Interviewer: What surface of the target does this antibody cover?

Designer: It spans several strands and adjoining loops of a minor tail protein, where hydrophobic patches lie among charged and polar side chains. The structures and the changes in binding all come from computer prediction, not from lab measurement.

Interviewer: The target sequence is MSTTVIRAIGELTPPPPEPVAVQIVEVHASRIELRAGDQTISVATLFSRGPSWVVDPSIPGVPPCPAFLVTNRSEAIDALTQVGHIYVAAKTGEIK

The starting Fv, numbered sequentially along each chain, is VH: EVQLQESGTELVKPGASVKISCKASGYTFTSYQMHWVKQRPEQGLEWIGYILPSLGIAKYNEKFKVKATLTADQSSSTAYMQLNSLTSEDSAVYFCKRGKWSLSYYDYWGQGTTLTVSS VL: DIELTQSPSSLSASLGGKVTITCKASQDIHKLLGWYQHKPGKGPRLLIHYTSKLQPGIPSRFRGSGSGRDYSFSISNLEGGDIATYYCLQDLDSYTFGGGTKLEIK

Backbone model:
């Protein structure tokens, strides 16, 4: 199982008062998750036998949006990384 | 309020085809998967597949890949399942179910469509 | 394909008692397992997802646990309303239901 960690998203603004950490966890050959601790935030799954992946960019607490296809695993990871940036930005502004 | 309204009970002859509908309301149809599940007393629940209405593409359980065809019409917020070459083994209750990236949070089911294939 | 072997196929138990159902996967499913309740004439109802997380409104007398290939589900303080067939379901890759467990209460 491979893990990619996303930290310090939002480098264009002042550093947040506390860190928000998400990880990309390659749970299985056919499933990659964006997680915050034990909470699954977003998921990408292998479509059929590949090489395409279905990415679900929806995050908890935000109105869901349509899933989309990407052409390979690297693009699925890139898509989940972008979802992670959005999640971190939303979470950082939540405690005002 | 989320609702999934399936078409009514069907009585059909062996060898025919049938198209079961699932009309969705109360949510953004293209933001979710639509799954189909077969229920028979001795076989329990079997997952048939899902469709992504936004993309018009479907993923199938290998067992049903030839039997079933899943489609969706975004303009009417309706998902369809066509079953071909019907036999008595296809007699069952068929459910549509809204899904997302996991089983978890948004578990909404249609009322079920009873299909009887009678010789 | 991932197979789920659910045991037992049927149970009989007393009101107020406890039952346990098991589900064994053909491969590691990384806790991506849910439990459904199905009563005749109604659609199935999800009780538990991700092994142990209760759906909203589901009482804590329903519990799930497990990891890897081995998962279990229990109902404590059985009530008449718990008469149903229960299914495990994996959602790692192409959903698979277990064979089901019919619960009778005497």
């Amino acid at each position: 199982m491979s893990t990619t960690v996303i930290r310090a998203i939002g480098e264009l603004t002042p550093p947040p008062p506390e860190p928000v950490a998400v990880q990309i966890v390659e749970v299985h050959a056919s499933r990659i998750e964006l997680r915050a601790g034990d909470q699954t935030i977003s998921v990408a799954t292998l479509f059929s036998r590949g090489p395409s992946w279905v990415v679900d960019p929806s995050i908890p607490g935000v109105p869901p949006c349509p899933a989309f296809l990407v052409t390979n695993r690297s693009e699925a990871i890139d898509a989940l990384t972008q979802v992670g940036h959005i999640y971190v930005a939303a979470k950082t502004g939540e405690i005002k | 309020e989320v609702q999934l309204q399936e078409s009514g009970t069907e009585l059909v002859k062996p060898g025919a085809s049938v198209k079961i509908s699932c009309k969705a309301s109360g949510y953004t149809f293209t933001s979710y998967q639509m799954h189909w599940v077969k229920q028979r007393p001795e076989q329990g629940l079997e997952w048939i597949g899902y469709i992504l209405p936004s993309l018009g593409i479907a993923k199938y359980n290998e067992k049903f890949k030839v039997k079933a065809t899943l489609t969706a019409d975004q303009s009417s917020s309706t998902a369809y399942m066509q079953l071909n070459s019907l036999t008595s083994e296809d007699s069952a209750v068929y459910f549509c179910k809204r899904g997302k990236w996991s089983l978890s949070y948004y578990d909404y089911w249609g009322q079920g469509t009873t299909l009887t294939v009678s010789s | 394909d991932i197979e789920l072997t659910q045991s037992p196929s049927s149970l009989s138990a007393s009101l107020g008692g406890k039952v346990t159902i098991t589900c064994k996967a053909s491969q590691d499913i990384h806790k991506l397992l849910g439990w459904y309740q199905h009563k005749p004439g109604k659609g199935p109802r999800l009780l538990i997802h991700y092994t142990s997380k209760l759906q909203p409104g589901i009482p804590s007398r329903f519990r799930g646990s497990g990891s890897g290939r081995d998962y279990s589900f229990s109902i404590s303080n059985l009530e008449g309303g718990d008469i149903a067939t229960y299914y495990c379901l994996q959602d790692l890759d192409s959903y698979t239901f277990g064979g089901g467990t019919k619960l009778e209460i005497k």

Judge the variant with phenylalanine in place of heavy-chain Leu55 and asparagine in place of heavy-chain Lys100: does predicted binding drop?

Designer: Yes, steeply. In the parent, the best design so far, Leu55 rests on target Phe68. Lys100 forms a salt bridge with target Asp56 and hydrogen bonds to target Ser58 and the Cys65 backbone. Short, neutral asparagine cannot supply that charge, a plausible cause, though the variant has no reliable placement to inspect.

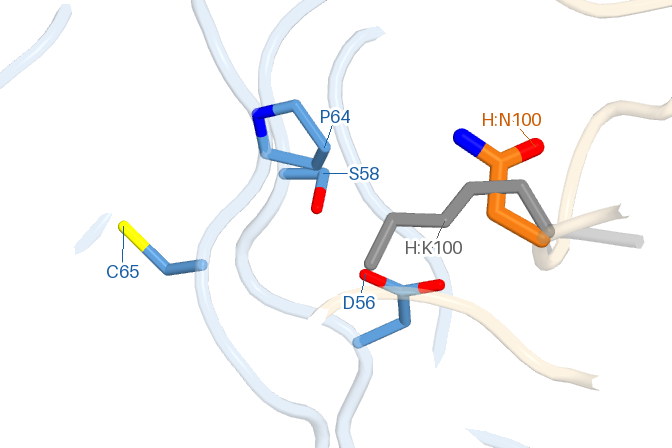
Asparagine in place of heavy-chain Lys100 near target Asp56, Ser58 and Cys65, with the old side chain gray, the new orange and target residues blue. The close-ups each come from a single predicted structure, whose polar contacts are dashed; some don't hold up in repeat predictions, and the text doesn't count them.

Interviewer: Do lysine in place of heavy-chain Ser102 and phenylalanine in place of light-chain Tyr50 make a better binder?

Designer: No, a far worse one by prediction, with no dependable pose. Ser102 grazes target Arg31, so lysine might bring like charges together. Tyr50 only skims target Arg35 and Asp38.

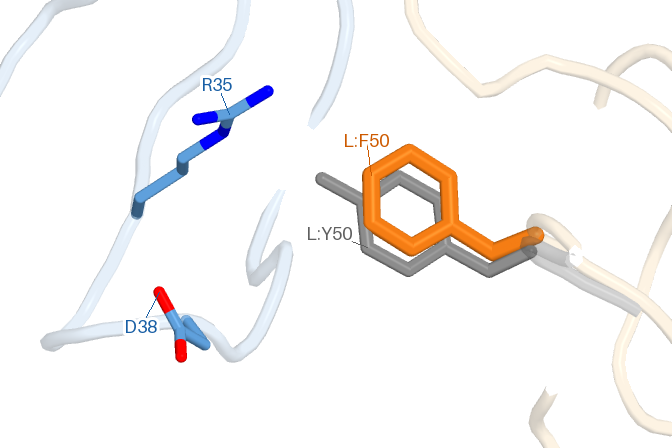
Phenylalanine in place of light-chain Tyr50, overlaid on the parent's pose near target Arg35 and Asp38.

Interviewer: Is complex formation favoured or disfavoured by tyrosine in place of both heavy-chain Lys59 and light-chain His30?

Designer: Favoured, in the model, and this becomes the parent. Lys59 hardly reaches target Leu46, whereas Tyr59 lies against target Phe47 and Ser48, plausibly useful aromatic packing. Tyr30 touches target Val27 and His28 but lacks histidine's hydrogen bond to the Val27 backbone. Light-chain Asp91 also loses its backbone bond to target Arg31.

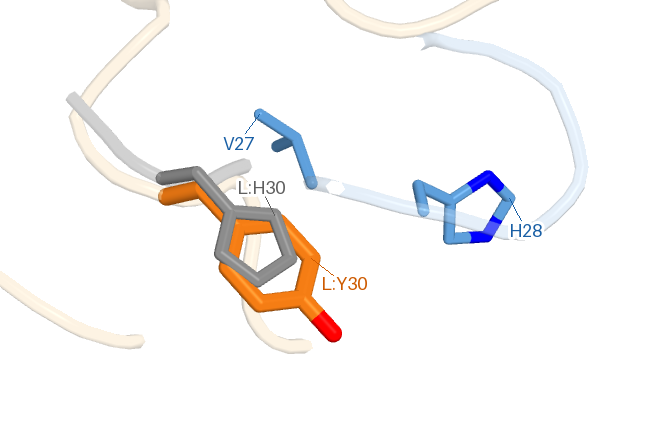
Tyrosine in place of light-chain His30 beside target Val27 and His28.

Interviewer: With glutamate in place of heavy-chain Ser31 and arginine in place of light-chain Lys53, is binding worse than the parent's?

Designer: Yes, much worse as predicted, and the docking is uncertain. Ser31 nestles against target Pro64 and Cys65, hydrogen bonding to the Pro64 backbone, where a longer, charged residue may not fit. Lys53 merely brushes target Asp38.

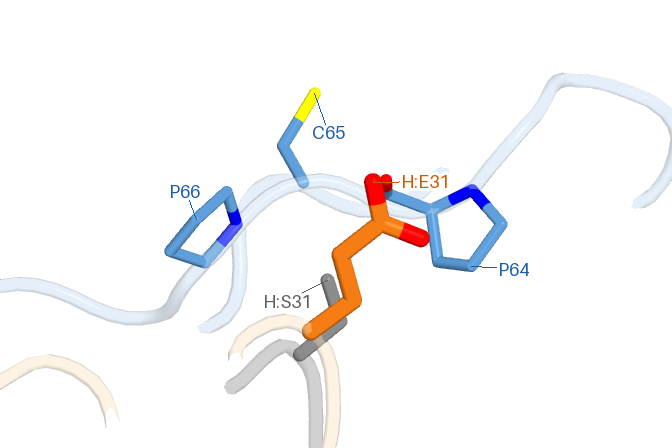
Glutamate in place of heavy-chain Ser31 near target Pro64, Cys65 and Pro66.

Interviewer: In what direction, if any, would glycine in place of light-chain Asp91 and alanine in place of light-chain Leu92 move binding?

Designer: Sharply downward, the model says, with no settled pose. Asp91 scarcely meets target Arg31, but Leu92 leans on target His28 and Arg31. Alanine offers less packing surface, and glycine may loosen the loop.

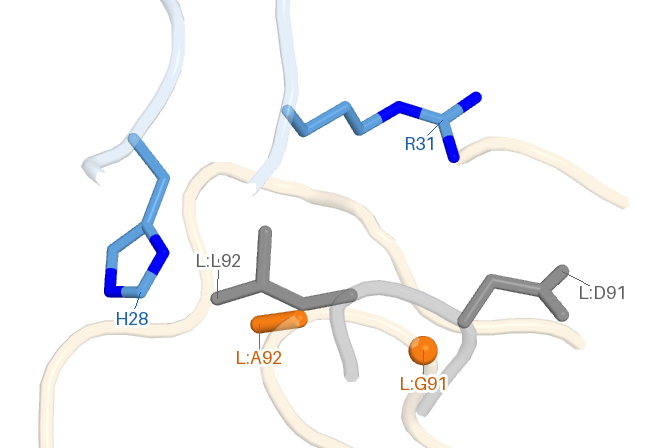
Glycine and alanine in place of light-chain Asp91 and Leu92, overlaid on the parent's pose near target His28 and Arg31.

Interviewer: Judge arginine in place of light-chain Tyr30 with phenylalanine in place of light-chain Asp93: does binding drop?

Designer: Yes, predicted binding plunges, and no trustworthy complex emerges. Arginine removes the ring covering target Val27 and His28, while phenylalanine puts a hydrophobic group near polar target Ser30, which Asp93 just reaches. Either could be responsible.

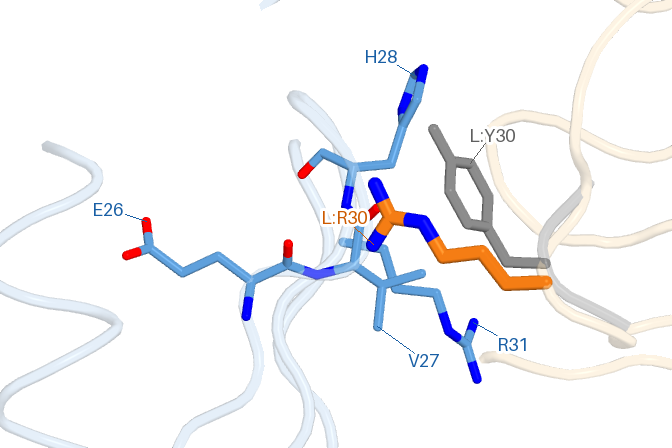
Arginine in place of light-chain Tyr30, overlaid on the parent's pose near target Val27, His28 and Arg31.

Interviewer: Do histidine in place of heavy-chain Tyr59 and tyrosine in place of light-chain Leu92 improve the binder?

Designer: No, it is predicted to be far worse, and cannot be placed with confidence. Histidine may cover target Phe47 and Ser48 less well, and tyrosine may crowd leucine's spot against target His28 and Arg31.

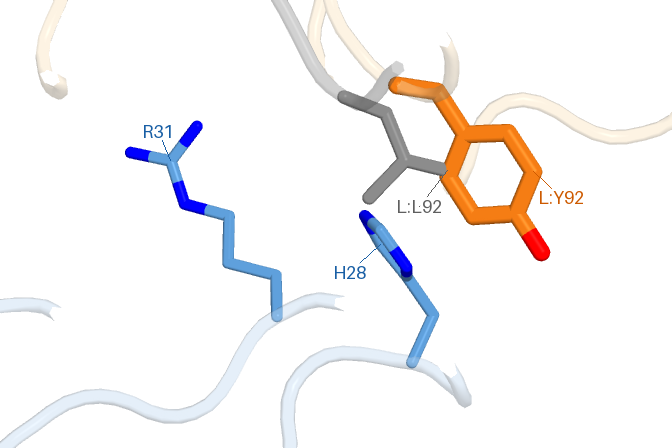
Tyrosine in place of light-chain Leu92 near target His28 and Arg31.

Interviewer: Is complex formation favoured by phenylalanine in place of heavy-chain Tyr32 and proline in place of heavy-chain Ala58?

Designer: It is strongly disfavoured in the prediction. Either ring at 32 meets target Pro64, and either residue at 58 only grazes target Phe47. Yet the binder shifts, and heavy-chain Leu55 leaves target Phe68. Proline may strain the backbone, but the local contacts don't explain the loss.

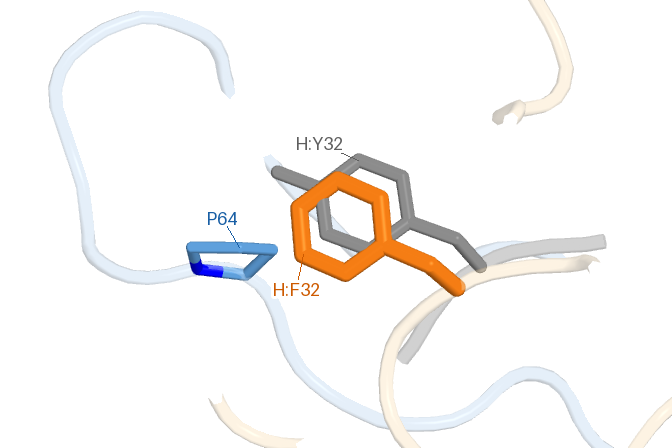
Phenylalanine in place of heavy-chain Tyr32 beside target Pro64.

Interviewer: Is the variant with alanine in place of heavy-chain Ile57 and valine in place of light-chain Leu92 worse than the parent?

Designer: No, its modelled binding is better, so both changes carry forward. Ala57 keeps target Phe47 but gives up target Leu69; Val92 keeps target His28 but gives up target Arg31. Heavy-chain Leu52 now reaches Phe47 too. Smaller side chains may let the surfaces settle together, though neither change can take the credit alone.

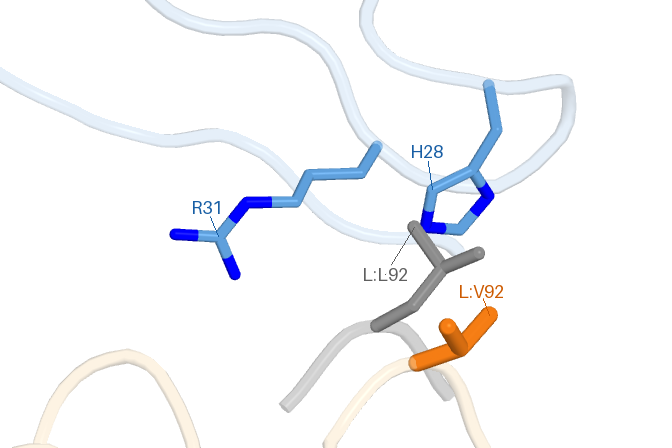
Valine in place of light-chain Leu92 near target His28 and Arg31.

Interviewer: Which way would tyrosine in place of heavy-chain Ser31 and tryptophan in place of heavy-chain Ala58 move binding?

Designer: Far downward, by prediction, leaving the pose undetermined. Tyrosine may be too large for serine's close fit against target Pro64 and Cys65. Tryptophan adds considerable bulk where alanine just brushes target Phe47.

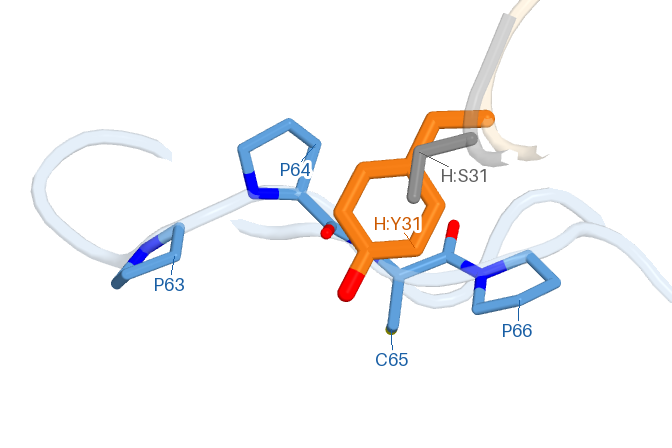
Tyrosine in place of heavy-chain Ser31, overlaid on the parent's pose near target Pro63 through Pro66.

Interviewer: Judge tryptophan in place of heavy-chain Tyr50 with aspartate in place of light-chain Leu32: does binding drop?

Designer: Yes, heavily in the model, which finds no convincing arrangement. Tyr50 lightly touches target Phe47 and Val54, and Leu32 lies against target Arg31. Aspartate looks like a natural partner for arginine, but lost hydrophobic packing or the bulkier tryptophan may outweigh any attraction.

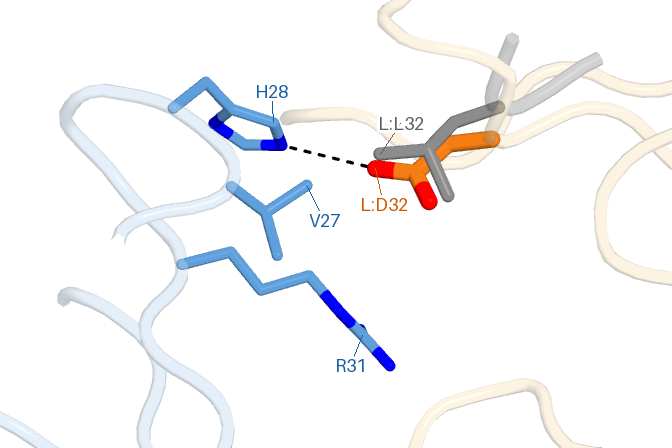
Aspartate in place of light-chain Leu32 near target Val27, His28 and Arg31.

Interviewer: Does histidine in place of light-chain Tyr30 make a better binder?

Designer: Yes, it is predicted to, and this is the new parent. Histidine gives up tyrosine's contact with target His28 but still touches target Val27 and regains the hydrogen bond to its backbone. Heavy-chain Leu52 slips off target Phe47. The bond seems worth more than the extra packing, which suggests that heavy-chain Tyr59 drove the earlier paired gain.

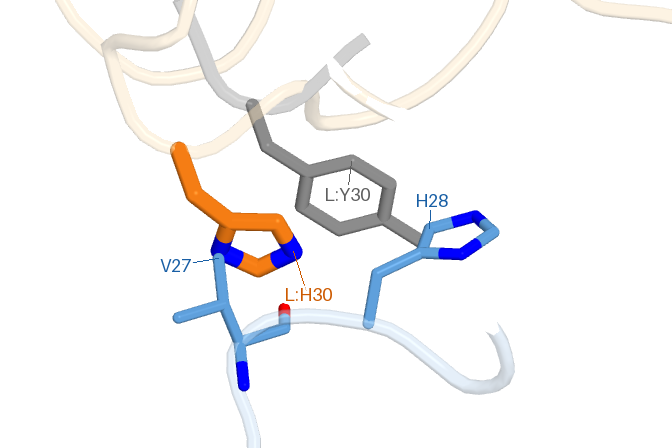
Histidine in place of light-chain Tyr30 beside target Val27 and His28.

Interviewer: Is complex formation favoured or disfavoured by arginine in place of both heavy-chain Ser54 and Ser102?

Designer: Heavily disfavoured, as computed, with no credible docking. Ser54 sits against target Pro66, where arginine may lack room. Position 102 again puts positive charge near target Arg31, so repulsion could contribute, as with lysine.

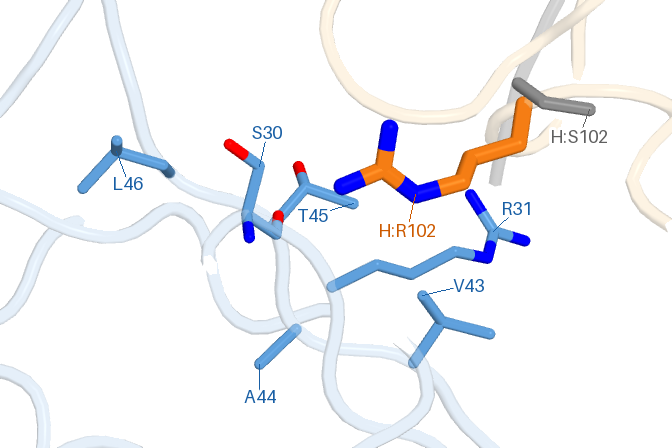
Arginine in place of heavy-chain Ser102, overlaid on the parent's pose near target Ser30, Arg31 and Val43 through Leu46.

Interviewer: With arginine in place of heavy-chain Lys100 and leucine in place of light-chain Val92, is binding worse than the parent's?

Designer: Yes, far worse in the prediction. Arginine keeps the salt bridge to target Asp56 and reaches target Pro64, but loses the hydrogen bond to target Ser58. Leucine adds target Arg31 to valine's contact with His28, while neighbouring light-chain Asp93 loses its packing and hydrogen bond with target Ser30.

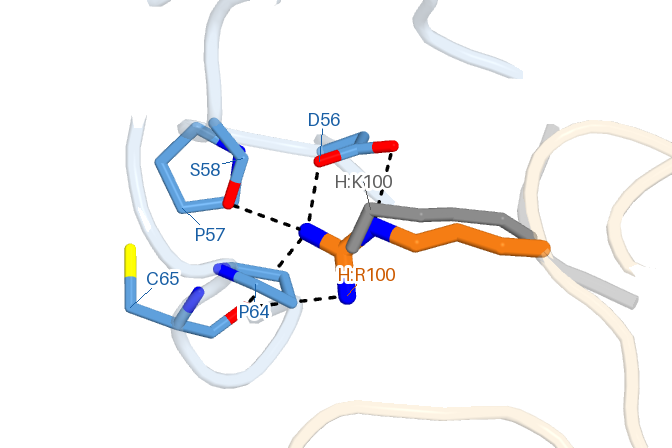
Arginine in place of heavy-chain Lys100 near target Asp56, Ser58 and Pro64.

Interviewer: Where would phenylalanine in place of heavy-chain Tyr59, with arginine in place of heavy-chain Lys100, take binding?

Designer: A long way down, the model indicates. Phenylalanine still covers target Phe47 and Ser48, although heavy-chain Tyr50 leaves Phe47. Arginine keeps target Asp56, touches Pro64 and bonds to the Cys65 backbone, but again misses Ser58. That makes it the common suspect, though it never appears alone.

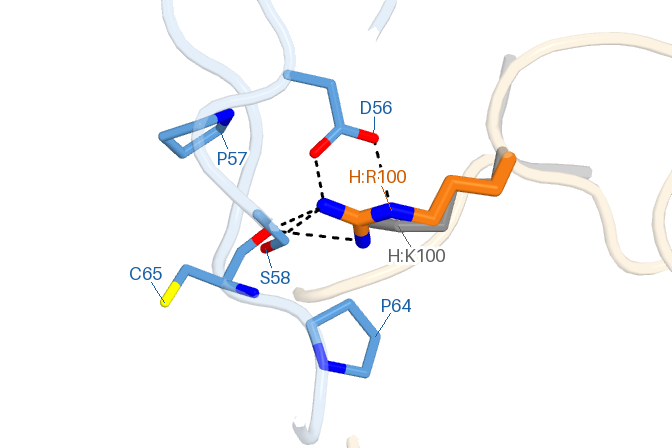
Arginine in place of heavy-chain Lys100 near target Asp56, Ser58, Pro64 and Cys65.

Interviewer: Judge glutamate in place of light-chain Asp93: does binding drop?

Designer: Yes, predicted binding falls. Glutamate still touches target Ser30 but loses aspartate's hydrogen bond, probably because the extra carbon misplaces the carboxylate. Elsewhere, heavy-chain Lys100 gains target Pro64 and heavy-chain Tyr50 loses target Phe47.

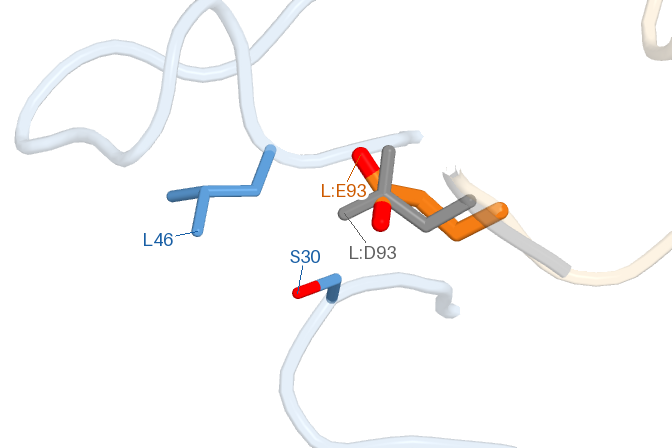
Glutamate in place of light-chain Asp93 near target Ser30 and Leu46.

Interviewer: Do histidine in place of heavy-chain Ala57 and tyrosine in place of light-chain Val92 improve the binder?

Designer: No, it is expected to bind much worse. His57 retains target Phe47, and Tyr92 keeps target His28 while adding Val27 and hydrogen bonds to both. But the binder shifts. Despite fresh contacts elsewhere, heavy-chain Tyr50 and Tyr59 leave Phe47, and heavy-chain Leu55 trades target Leu69 for Val54. Local gains seem to cost the overall fit.

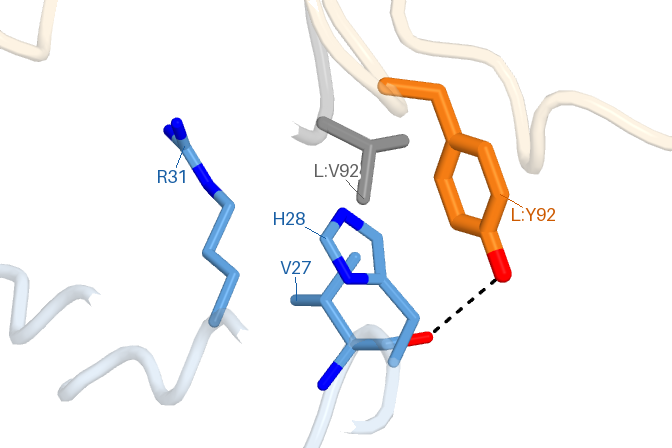
Tyrosine in place of light-chain Val92 near target Val27, His28 and Arg31.

Interviewer: Is complex formation favoured or disfavoured by lysine in place of heavy-chain Tyr59 and leucine in place of light-chain Val92?

Designer: Disfavoured, by prediction. Lysine keeps target Phe47 and Ser48 and bonds to the target Leu46 backbone. Leucine regains target Arg31, and heavy-chain Leu55 picks up target Phe68. Only heavy-chain Tyr50's contact with Phe47 is lost, so the contacts explain this poorly.

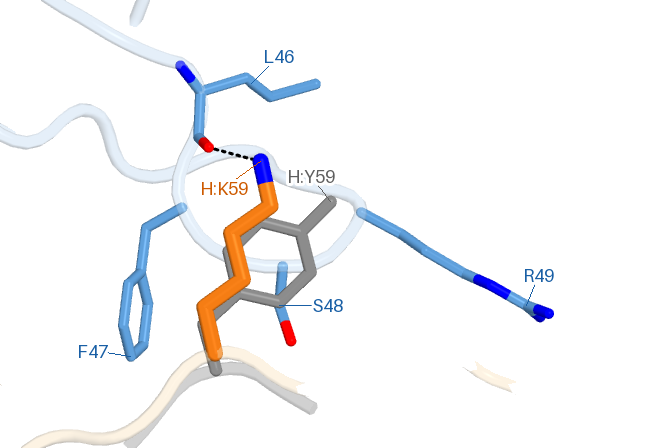
Lysine in place of heavy-chain Tyr59 near target Leu46, Phe47, Ser48 and Arg49.

Interviewer: Which design comes out best overall?

Designer: The one carrying heavy-chain Ala57 and Tyr59 and light-chain Val92, with light-chain His30 restored. It has a confidently modelled interface and far better predicted binding than the start: VH: EVQLQESGTELVKPGASVKISCKASGYTFTSYQMHWVKQRPEQGLEWIGYILPSLGAAYYNEKFKVKATLTADQSSSTAYMQLNSLTSEDSAVYFCKRGKWSLSYYDYWGQGTTLTVSS VL: DIELTQSPSSLSASLGGKVTITCKASQDIHKLLGWYQHKPGKGPRLLIHYTSKLQPGIPSRFRGSGSGRDYSFSISNLEGGDIATYYCLQDVDSYTFGGGTKLEIK

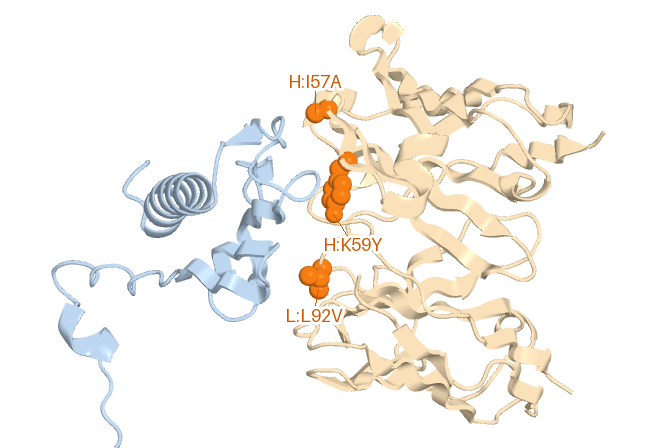
The final complex, with the target pale blue, the binder pale orange and side chains that differ from the start as orange spheres.

Interviewer: So what does this target want from a binder?

Designer: On the heavy chain, the predictions favour Tyr50, Tyr59 and a small Ala57 around target Phe47, and Lys100 pairing with target Asp56 and Ser58. Small serines at 31 and 54 appear to suit the target's Pro64 to Pro66 loop. Heavy-chain Trp101, never varied, spreads over target Thr40 through Val43 and Asp56, and heavy-chain Glu62 forms a salt bridge with target Arg49.

On the light chain, they favour His30 bonding to the target Val27 backbone, a compact Val92 against target His28, and Asp93 bonding to target Ser30. Those preferences at 30 and 93 are the clearest, since each rests on a single change.

More tentatively, because the changes come in pairs, the predictions argue against bulk at heavy-chain 31 and light-chain 92, positive charge at heavy-chain 102, and replacing heavy-chain Lys100. Keeping a charge or adding contacts seems to matter less than preserving well-placed hydrogen bonds and the fit around target Phe47.